# Reshaping a minibinder against a TraR/DksA family regulator

The starting design was a 63-residue helical minibinder that laid its first and third helices against the target, a TraR/DksA family transcriptional regulator from Actinomycetota. The target sequence may represent just one domain of that protein.

Target: MDQATLDELRSQLEGERAQHIELLDEYGADPYSDEVKNLDIGNDGFADSAQATEERSELLGQIDAARHRVQQIDTALAQMDEGSYGICEDCGDQIQAARLEVRPLSVKCVDCAAKAG

Starting binder: SPYERERRIFLRKIIRIIKRFEKEDPEKYEKYRKDFNSIVSQLRNDPEADDSALLDEFLNILR

Predicted starting complex, target first:
């Protein structure tokens, strides 16, 4: 993979990470722990409303998904710094540049992903 | 919906790669032009299409 493509993928991942961090900050959620400060305020009304309970559950799911995404991005960025980004975790071959351009968090090459499926 | 947004981002990336491929290898592009059009059409128009299978087909052409 050429350096220009790698730099573009790094920039995309950094931008996506910032968006997830911003969302987590809006809810008072720590990206690396289970602590959520602002959601405790919403708990006071959930016993009185099924809708409020469902909304809180959906928000907790969004927070959990954003945390997971941040962790995946951090791993990919660290691999870019180490020179190991784009190496298939199963066979050790280089993942196609086009696959990484479309799905930058891919950890398996096309052949290994097909065998797992 | 979030699913439709992800599909549109995926489609945009595929089209960008196809346009770059047309510039870099126009003979191979012309050989597979109908295949590229079919992949793009399915991603654009078929909500039940399997995005992973279409990506695999696309990547195999680019080899």
């Amino acid at each position: 993979m050429d350096q220009a493509t790698l730099d573009e993928l790094r920039s995309q991942l950094e931008g996506e990470r910032a968006q997830h961090i911003e969302l987590l900050d809006e809810y008072g959620a720590d990206p690396y722990s289970d602590e959520v400060k602002n959601l405790d305020i919403g708990n006071d009304g959930f016993a009185d409303s099924a809708q409020a309970t469902e909304e809180r559950s959906e928000l907790l799911g969004q927070i959990d998904a954003a945390r997971h995404r941040v962790q995946q991005i951090d791993t990919a960025l660290a691999q870019m710094d180490e020179g190991s980004y784009g190496i298939c975790e199963d066979c050790g071959d280089q993942i196609q540049a086009a696959r990484l351009e479309v799905r930058p968090l891919s950890v398996k090459c096309v052949d290994c992903a097909a065998k797992a499926g | 919906s979030p699913y439709e947004r992800e599909r549109r981002i995926f489609l945009r990336k595929i089209i960008r790669i196809i346009k770059r491929f047309e510039k870099e290898d126009p003979e191979k592009y012309e050989k597979y032009r109908k295949d590229f059009n079919s992949i793009v059409s399915q991603l654009r128009n078929d909500p039940e299409a399997d995005d992973s299978a279409l990506l695999d087909e696309f990547l195999n052409i680019l080899r």

From helix 1, the binder's Phe10 and Lys13 met the target's Val102, and Ile17 rested on Ala98 and Glu101. Its Arg16 and Arg20 formed salt bridges with the target's Glu8 and Glu101, respectively. From helix 3, the binder's Ser52, Leu55, Asp56 and Leu59 covered a target surface that included Arg99, Val102, Arg103 and Val110, while its terminal Arg63 paired with the target's Asp111.

All structures and changes in binding described here came from computation, not experiment. Each trial made one or two swaps in the binder and was compared with the running best.

## Around the target's Val102 and Arg103

Trial 1 combined p.Phe10His and p.Arg16Phe, replacing the ring that lay on the target's Val102 and the charge that paired with its Glu8. The pair was expected to reduce affinity. No reliable binding pose emerged. A more polar ring beside valine or the loss of a salt bridge could each have been responsible.

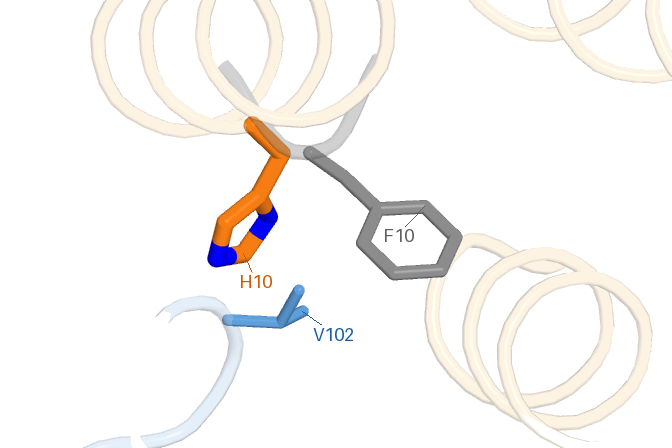
The p.Phe10His swap beside Val102, with the old side chain in gray, the new one in orange and the target in blue. These views use one predicted model apiece and draw its polar contacts as dashes; a bond that most other predictions lack is treated as absent in the text.

In trial 2, p.Ser52Thr altered a serine that hydrogen-bonded to the target's Arg103. Expected affinity was essentially unchanged, and the swap was set aside. Threonine made the same hydrogen bond, so its extra methyl group apparently added little.

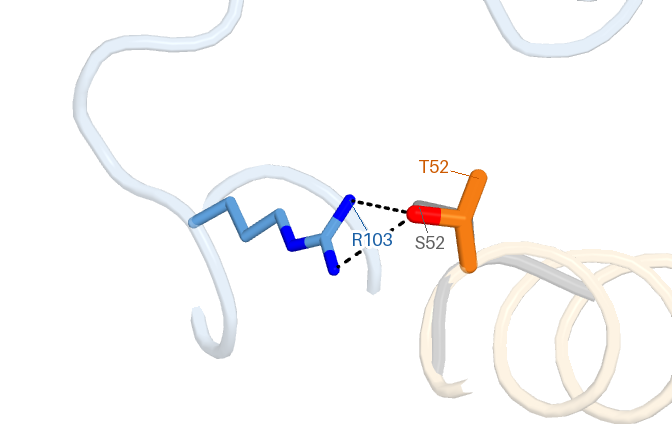
The p.Ser52Thr swap next to the target's Arg103.

Trial 3 made p.Phe10Met alone, again removing the ring from the target's Val102. This was expected to enhance affinity greatly, and the variant became the running best. Methionine lay against the same valine, so the contacts did not explain the gain. Its flexible, nonpolar chain may have fitted that surface more comfortably than a rigid ring.

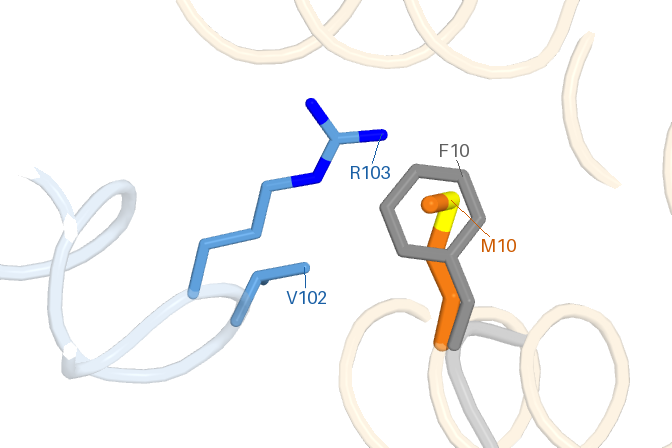
The p.Phe10Met swap with the target's Val102 and Arg103.

Trial 4 paired p.Ile17Val with p.Leu55Ser. Ile17 had rested on the target's Ala98 and Glu101, and Leu55 on its Val102 and Arg103. Together the swaps were expected to reduce affinity sharply. The variant could not be placed with confidence, plausibly because both helices had given up nonpolar bulk at once.

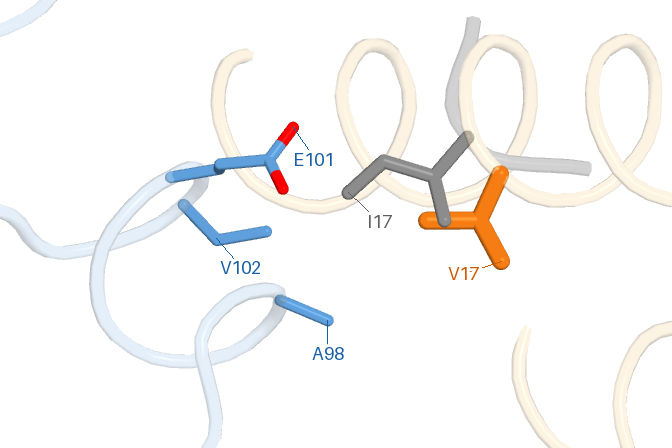
The p.Ile17Val swap, overlaid on the earlier design's pose, with the target's Ala98, Glu101 and Val102.

## The edges of the nonpolar patch

Trial 5 introduced p.Lys13Trp and p.Leu62Phe. Lys13 had leaned on the target's Val102 and hydrogen-bonded to the backbone of Glu101 and Val102, whereas Leu62 only grazed Gln96 and Ala98. A large reduction in affinity was expected, and the pose became uncertain. Tryptophan could hardly mimic lysine's slender reach to the backbone, although either new ring might have crowded the interface.

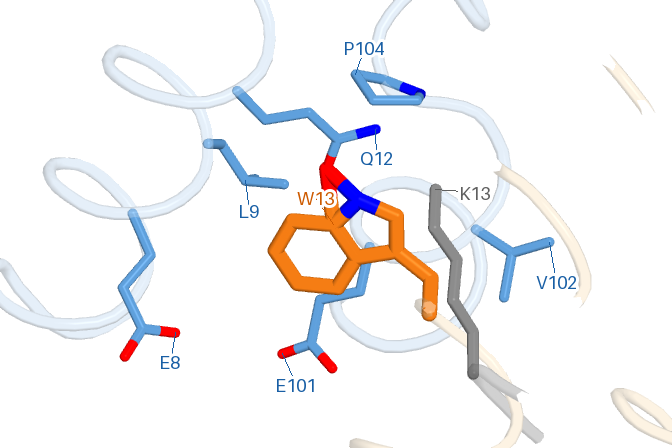
The p.Lys13Trp swap among the target's Glu8, Leu9, Gln12, Glu101, Val102 and Pro104.

In trial 6, p.Arg20Gln replaced the helix 1 arginine that formed a salt bridge with the target's Glu101. This single swap was expected to reduce affinity severely. It left no dependable pose. Glutamine is shorter and neutral, which suggested that the charged link helped hold the binder in place.

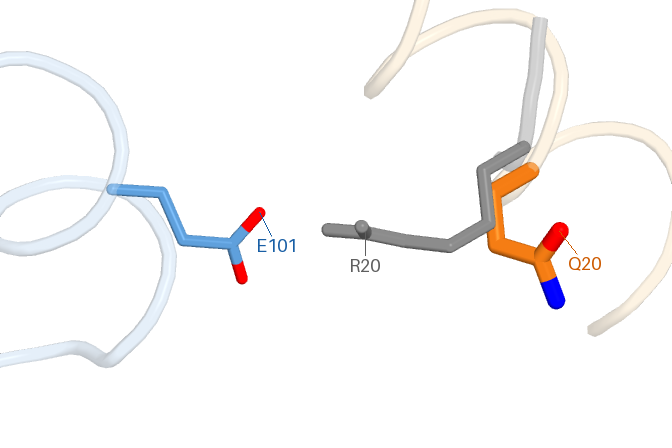
The p.Arg20Gln swap near the target's Glu101.

Trial 7 joined p.Ile17Val to p.Leu55Ala, revisiting the isoleucine on the target's Ala98 and Glu101 and the leucine on its Val102 and Arg103. Again the swaps were expected to reduce affinity greatly. No convincing pose was found. Since alanine is nonpolar, serine's polarity was unlikely to be the whole story in trial 4. Lost bulk fitted both results, but the shared valine swap left the individual costs unresolved.

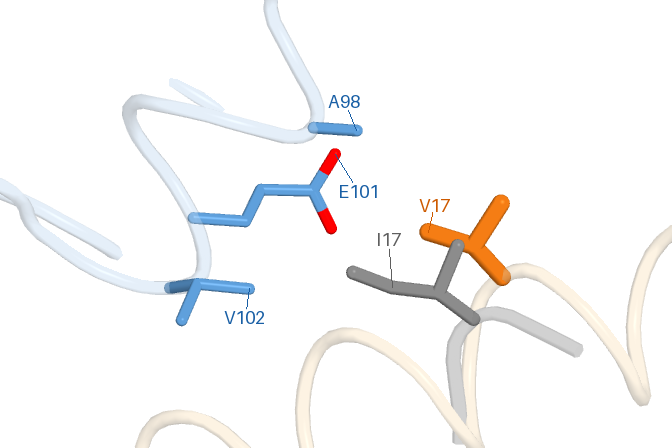
The p.Ile17Val swap from trial 7, laid onto the earlier pose beside the target's Ala98, Glu101 and Val102.

## Charged partners across the interface

Trial 8 made p.Lys31Arg and p.Ser52Asp. Lys31, on helix 2, had no persistent contact with the target, while Ser52 hydrogen-bonded to its Arg103. The combination was expected to enhance affinity, and both swaps entered the running best. Asp52 formed a salt bridge with Arg103, and Arg31 still had no regular partner. Elsewhere, the binder's Asp56 lost a salt bridge it had been making with the target's Arg99. The new charge pair was the likelier source of the gain, though neither swap was tried alone.

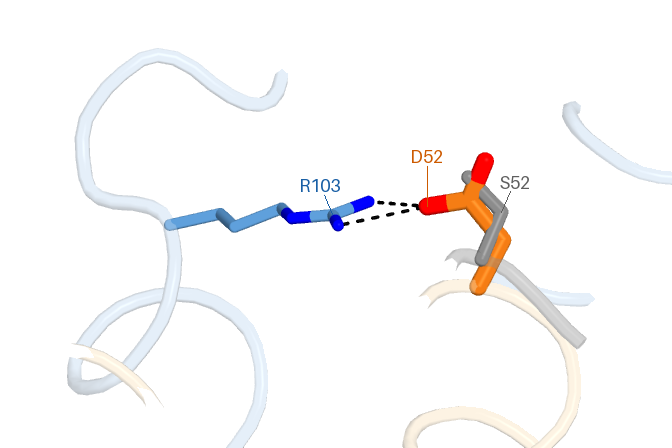
The p.Ser52Asp swap facing the target's Arg103.

In trial 9, p.Lys13Arg changed a lysine that, in the running best, lay against the target's Val102. Affinity was expected to stay about level, so lysine remained. Arginine kept that contact, hydrogen-bonded to Val102's backbone, touched Pro104 and formed a salt bridge with the target's Glu16. The binder's Glu6 also paired with the target's Arg69, and its Ile14 reached Val102, but its Leu59 lost touch with Val110. Gains on helix 1 may have been offset on helix 3, a reminder that added contacts need not mean a better design.

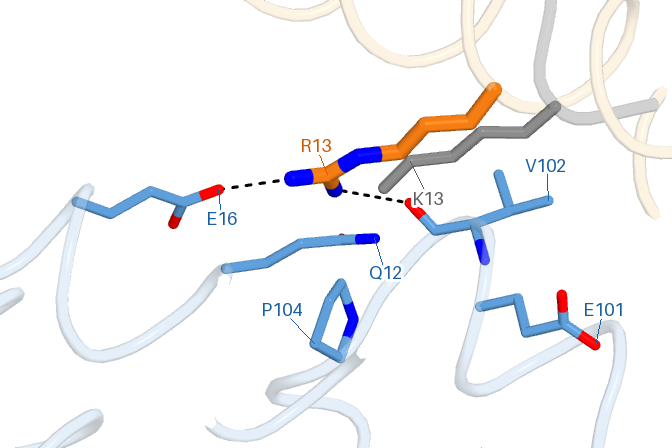
The p.Lys13Arg swap with the target's Gln12, Glu16, Glu101, Val102 and Pro104.

Trial 10 applied p.Arg20Lys to the binder's salt-bridge partner for the target's Glu101. It was expected to reduce affinity. Lysine held no lasting contact with the target despite its positive charge. Arginine's longer reach and broad guanidinium group, which can engage both oxygens of a carboxylate, probably mattered as well.

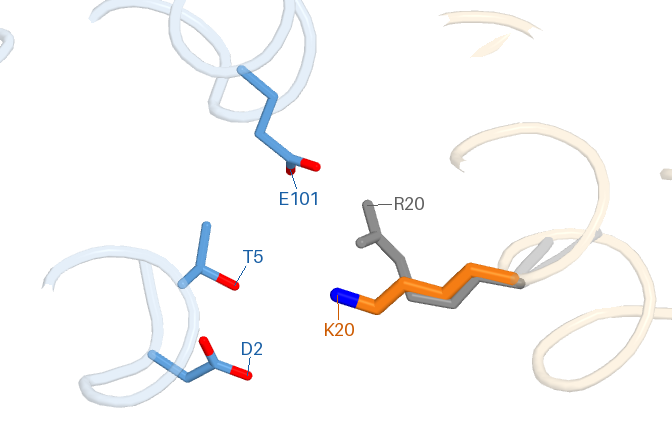
The p.Arg20Lys swap with the target's Asp2, Thr5 and Glu101.

With p.Asp52Glu, trial 11 lengthened the acid that paired with the target's Arg103. No real change in affinity was expected, and aspartate stayed. Glutamate preserved the salt bridge, suggesting that this position was forgiving about length, perhaps because the target's arginine could flex to meet either acid.

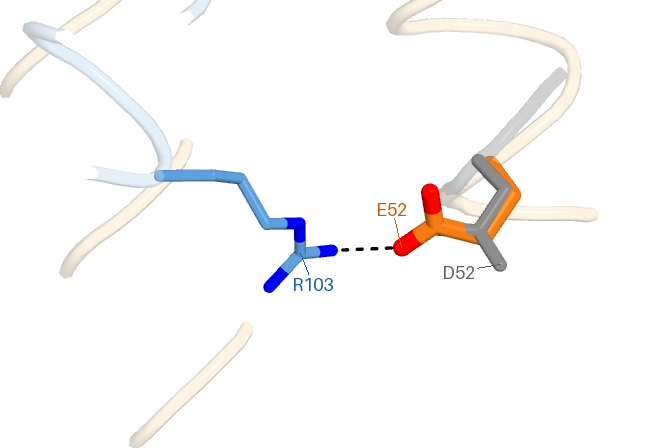
The p.Asp52Glu swap opposite the target's Arg103.

Trial 12 reversed two charges with p.Asp52Arg and p.Arg63Glu. Asp52 had paired with the target's Arg103, while Arg63 by then only brushed its Gln96. The double swap was expected to reduce affinity drastically. The binder had no well-defined pose. Arg52 would probably have repelled Arg103, and Glu63 may have been unwelcome near the target's Asp111, but the two effects could not be separated.

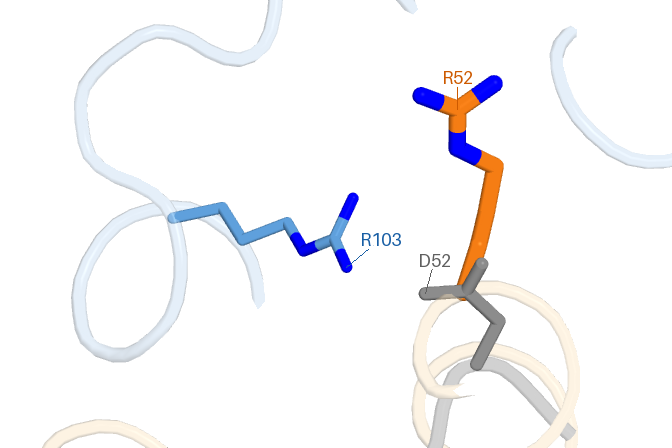
The p.Asp52Arg swap alongside the target's Arg103.

## Helix 3 and the surface by Val110

Trial 13 made p.Leu59Ala. The leucine had nestled among the target's Gln96, Ala98, Arg99 and Val110, with a hydrogen bond from its own backbone to Gln96. A steep reduction in affinity was expected. Alanine retained only the contact with Arg99. The binder's Phe58 and Leu62 came to rest on Ala98 as Ile17 left it, and Asp56 regained its salt bridge with Arg99. This rearrangement apparently could not make up for the space that leucine had filled.

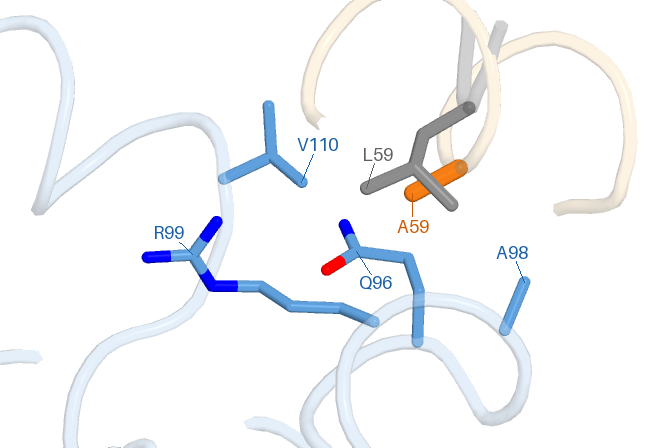
The p.Leu59Ala swap amid the target's Gln96, Ala98, Arg99 and Val110.

In trial 14, p.Asp52Gly and p.Leu59Phe replaced the acid paired with the target's Arg103 and the leucine spanning Gln96, Ala98, Arg99 and Val110. They were expected to reduce affinity by a wide margin. Gly52 hardly reached Arg103. Phe59 kept the backbone hydrogen bond and most of the packing, trading its packing on Gln96 for Val102. The missing salt bridge, glycine's tendency to loosen helices or an awkward fit of the ring could all have contributed.

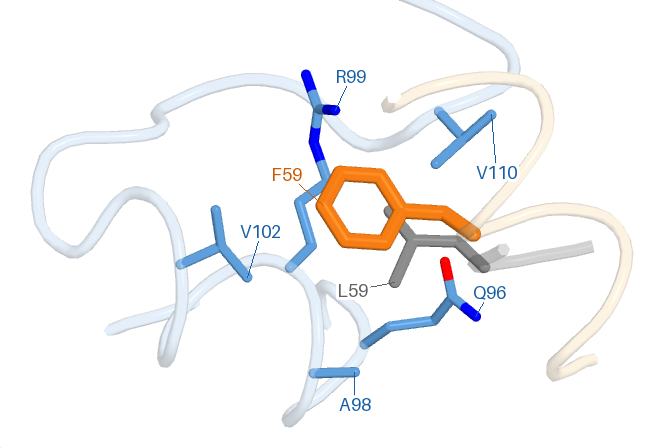
The p.Leu59Phe swap with the target's Gln96, Ala98, Arg99, Val102 and Val110.

Trial 15 combined p.Leu59Tyr, at that same well-surrounded leucine, with p.Leu62Asp, at a leucine that skimmed the target's Gln96 and Ala98. The pair was expected to reduce affinity heavily, and no trustworthy pose remained. Tyrosine may have been too large or polar for the site, or aspartate may have sat poorly beside the nonpolar Ala98.

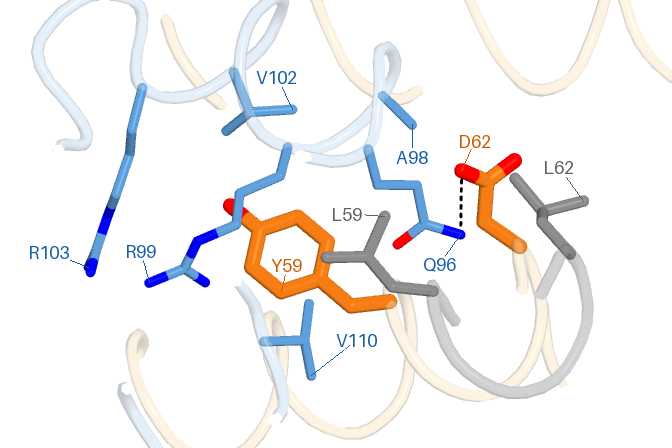
The p.Leu59Tyr and p.Leu62Asp swaps with the target's Gln96, Ala98, Arg99, Val102, Arg103 and Val110.

Trial 16 made p.Asp56Ile, replacing an aspartate that lay on the target's Val110. The swap was expected to enhance affinity and was carried into the running best. Isoleucine contacted the same valine, presumably giving it a better-matched nonpolar neighbor. The aspartate had already lost its salt bridge with the target's Arg99, so there may have been little reason to keep a charge there.

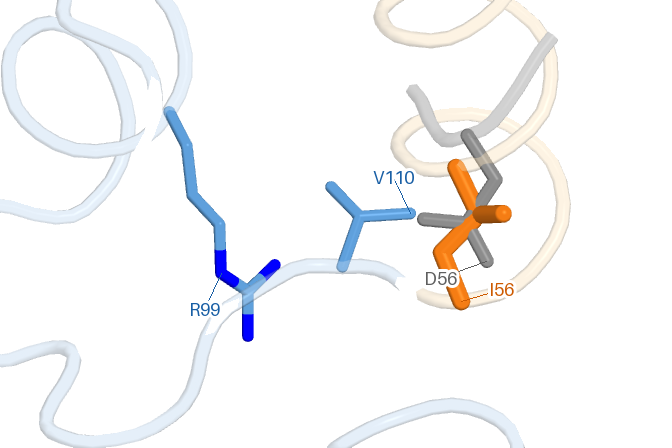
The p.Asp56Ile swap by the target's Arg99 and Val110.

## Facing Glu101 and its neighbors

In trial 17, p.Arg20His again replaced the arginine paired with the target's Glu101. It was expected to reduce affinity. Histidine, short and mostly uncharged at neutral pH, found no consistent partner. Taken with glutamine and lysine, this implied that the position needed both arginine's charge and its shape.

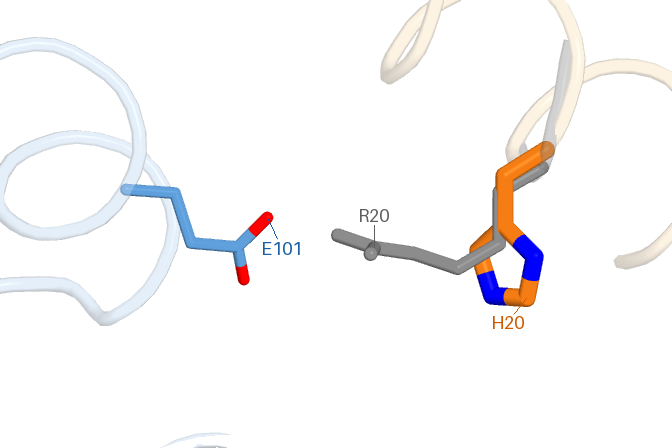
The p.Arg20His swap near the target's Glu101.

Trial 18 made p.Leu55Arg, at the leucine resting on the target's Val102 and Arg103. Affinity was expected to fall a long way. The complex could no longer be modelled with confidence. The swap likely spoiled a nonpolar contact while bringing a positive charge close to the target's Arg99 and Arg103.

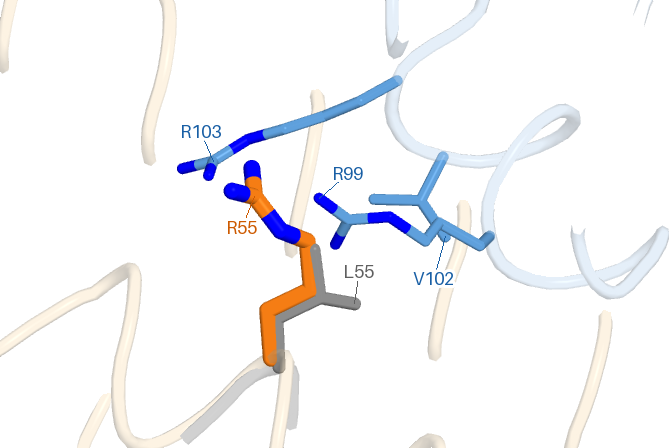
The p.Leu55Arg swap, superimposed on the earlier design's pose, with the target's Arg99, Val102 and Arg103.

## The whole interface

The best design overall came from trial 16 and carried p.Phe10Met, p.Lys31Arg, p.Ser52Asp and p.Asp56Ile. Together these swaps were expected to enhance affinity greatly over the start, and the interface was predicted with confidence.

Final binder: SPYERERRIMLRKIIRIIKRFEKEDPEKYERYRKDFNSIVSQLRNDPEADDDALLIEFLNILR

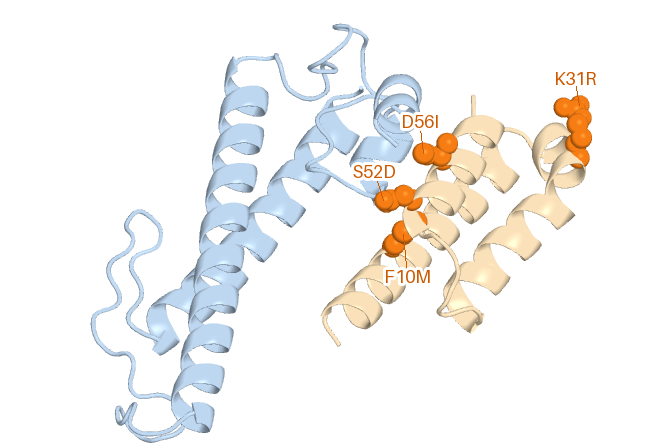
The final complex, with the target in pale blue, the binder in pale orange and side chains that differ from the start as orange spheres.

The predictions favored a nonpolar center flanked by matched charges. At the center, they preferred methionine to phenylalanine at binder position 10, against the target's Val102, and isoleucine to aspartate at 56, against Val110. They also favored keeping Leu55 on the target's Val102 and Arg103, and Leu59 among its Gln96, Ala98, Arg99 and Val110. The binder's Ile17 stayed on Ala98, though it was never changed alone.

Around that center, the predictions favored arginine specifically at binder position 20 for the target's Glu101, either acid at 52 for Arg103, and lysine or arginine at 13 by Val102. The binder's Arg16 and Arg63 paired with the target's Glu8 and Asp111 in the final model, but their separate worth went untested.

The predictions argued most directly against replacing the binder's Arg20, shrinking Leu59 or putting arginine at 55. On the weaker evidence of paired swaps, they also discouraged trimming 17 and 55 together, placing bulky rings at 13 or 59, and setting a positive charge at 52 opposite the target's Arg103.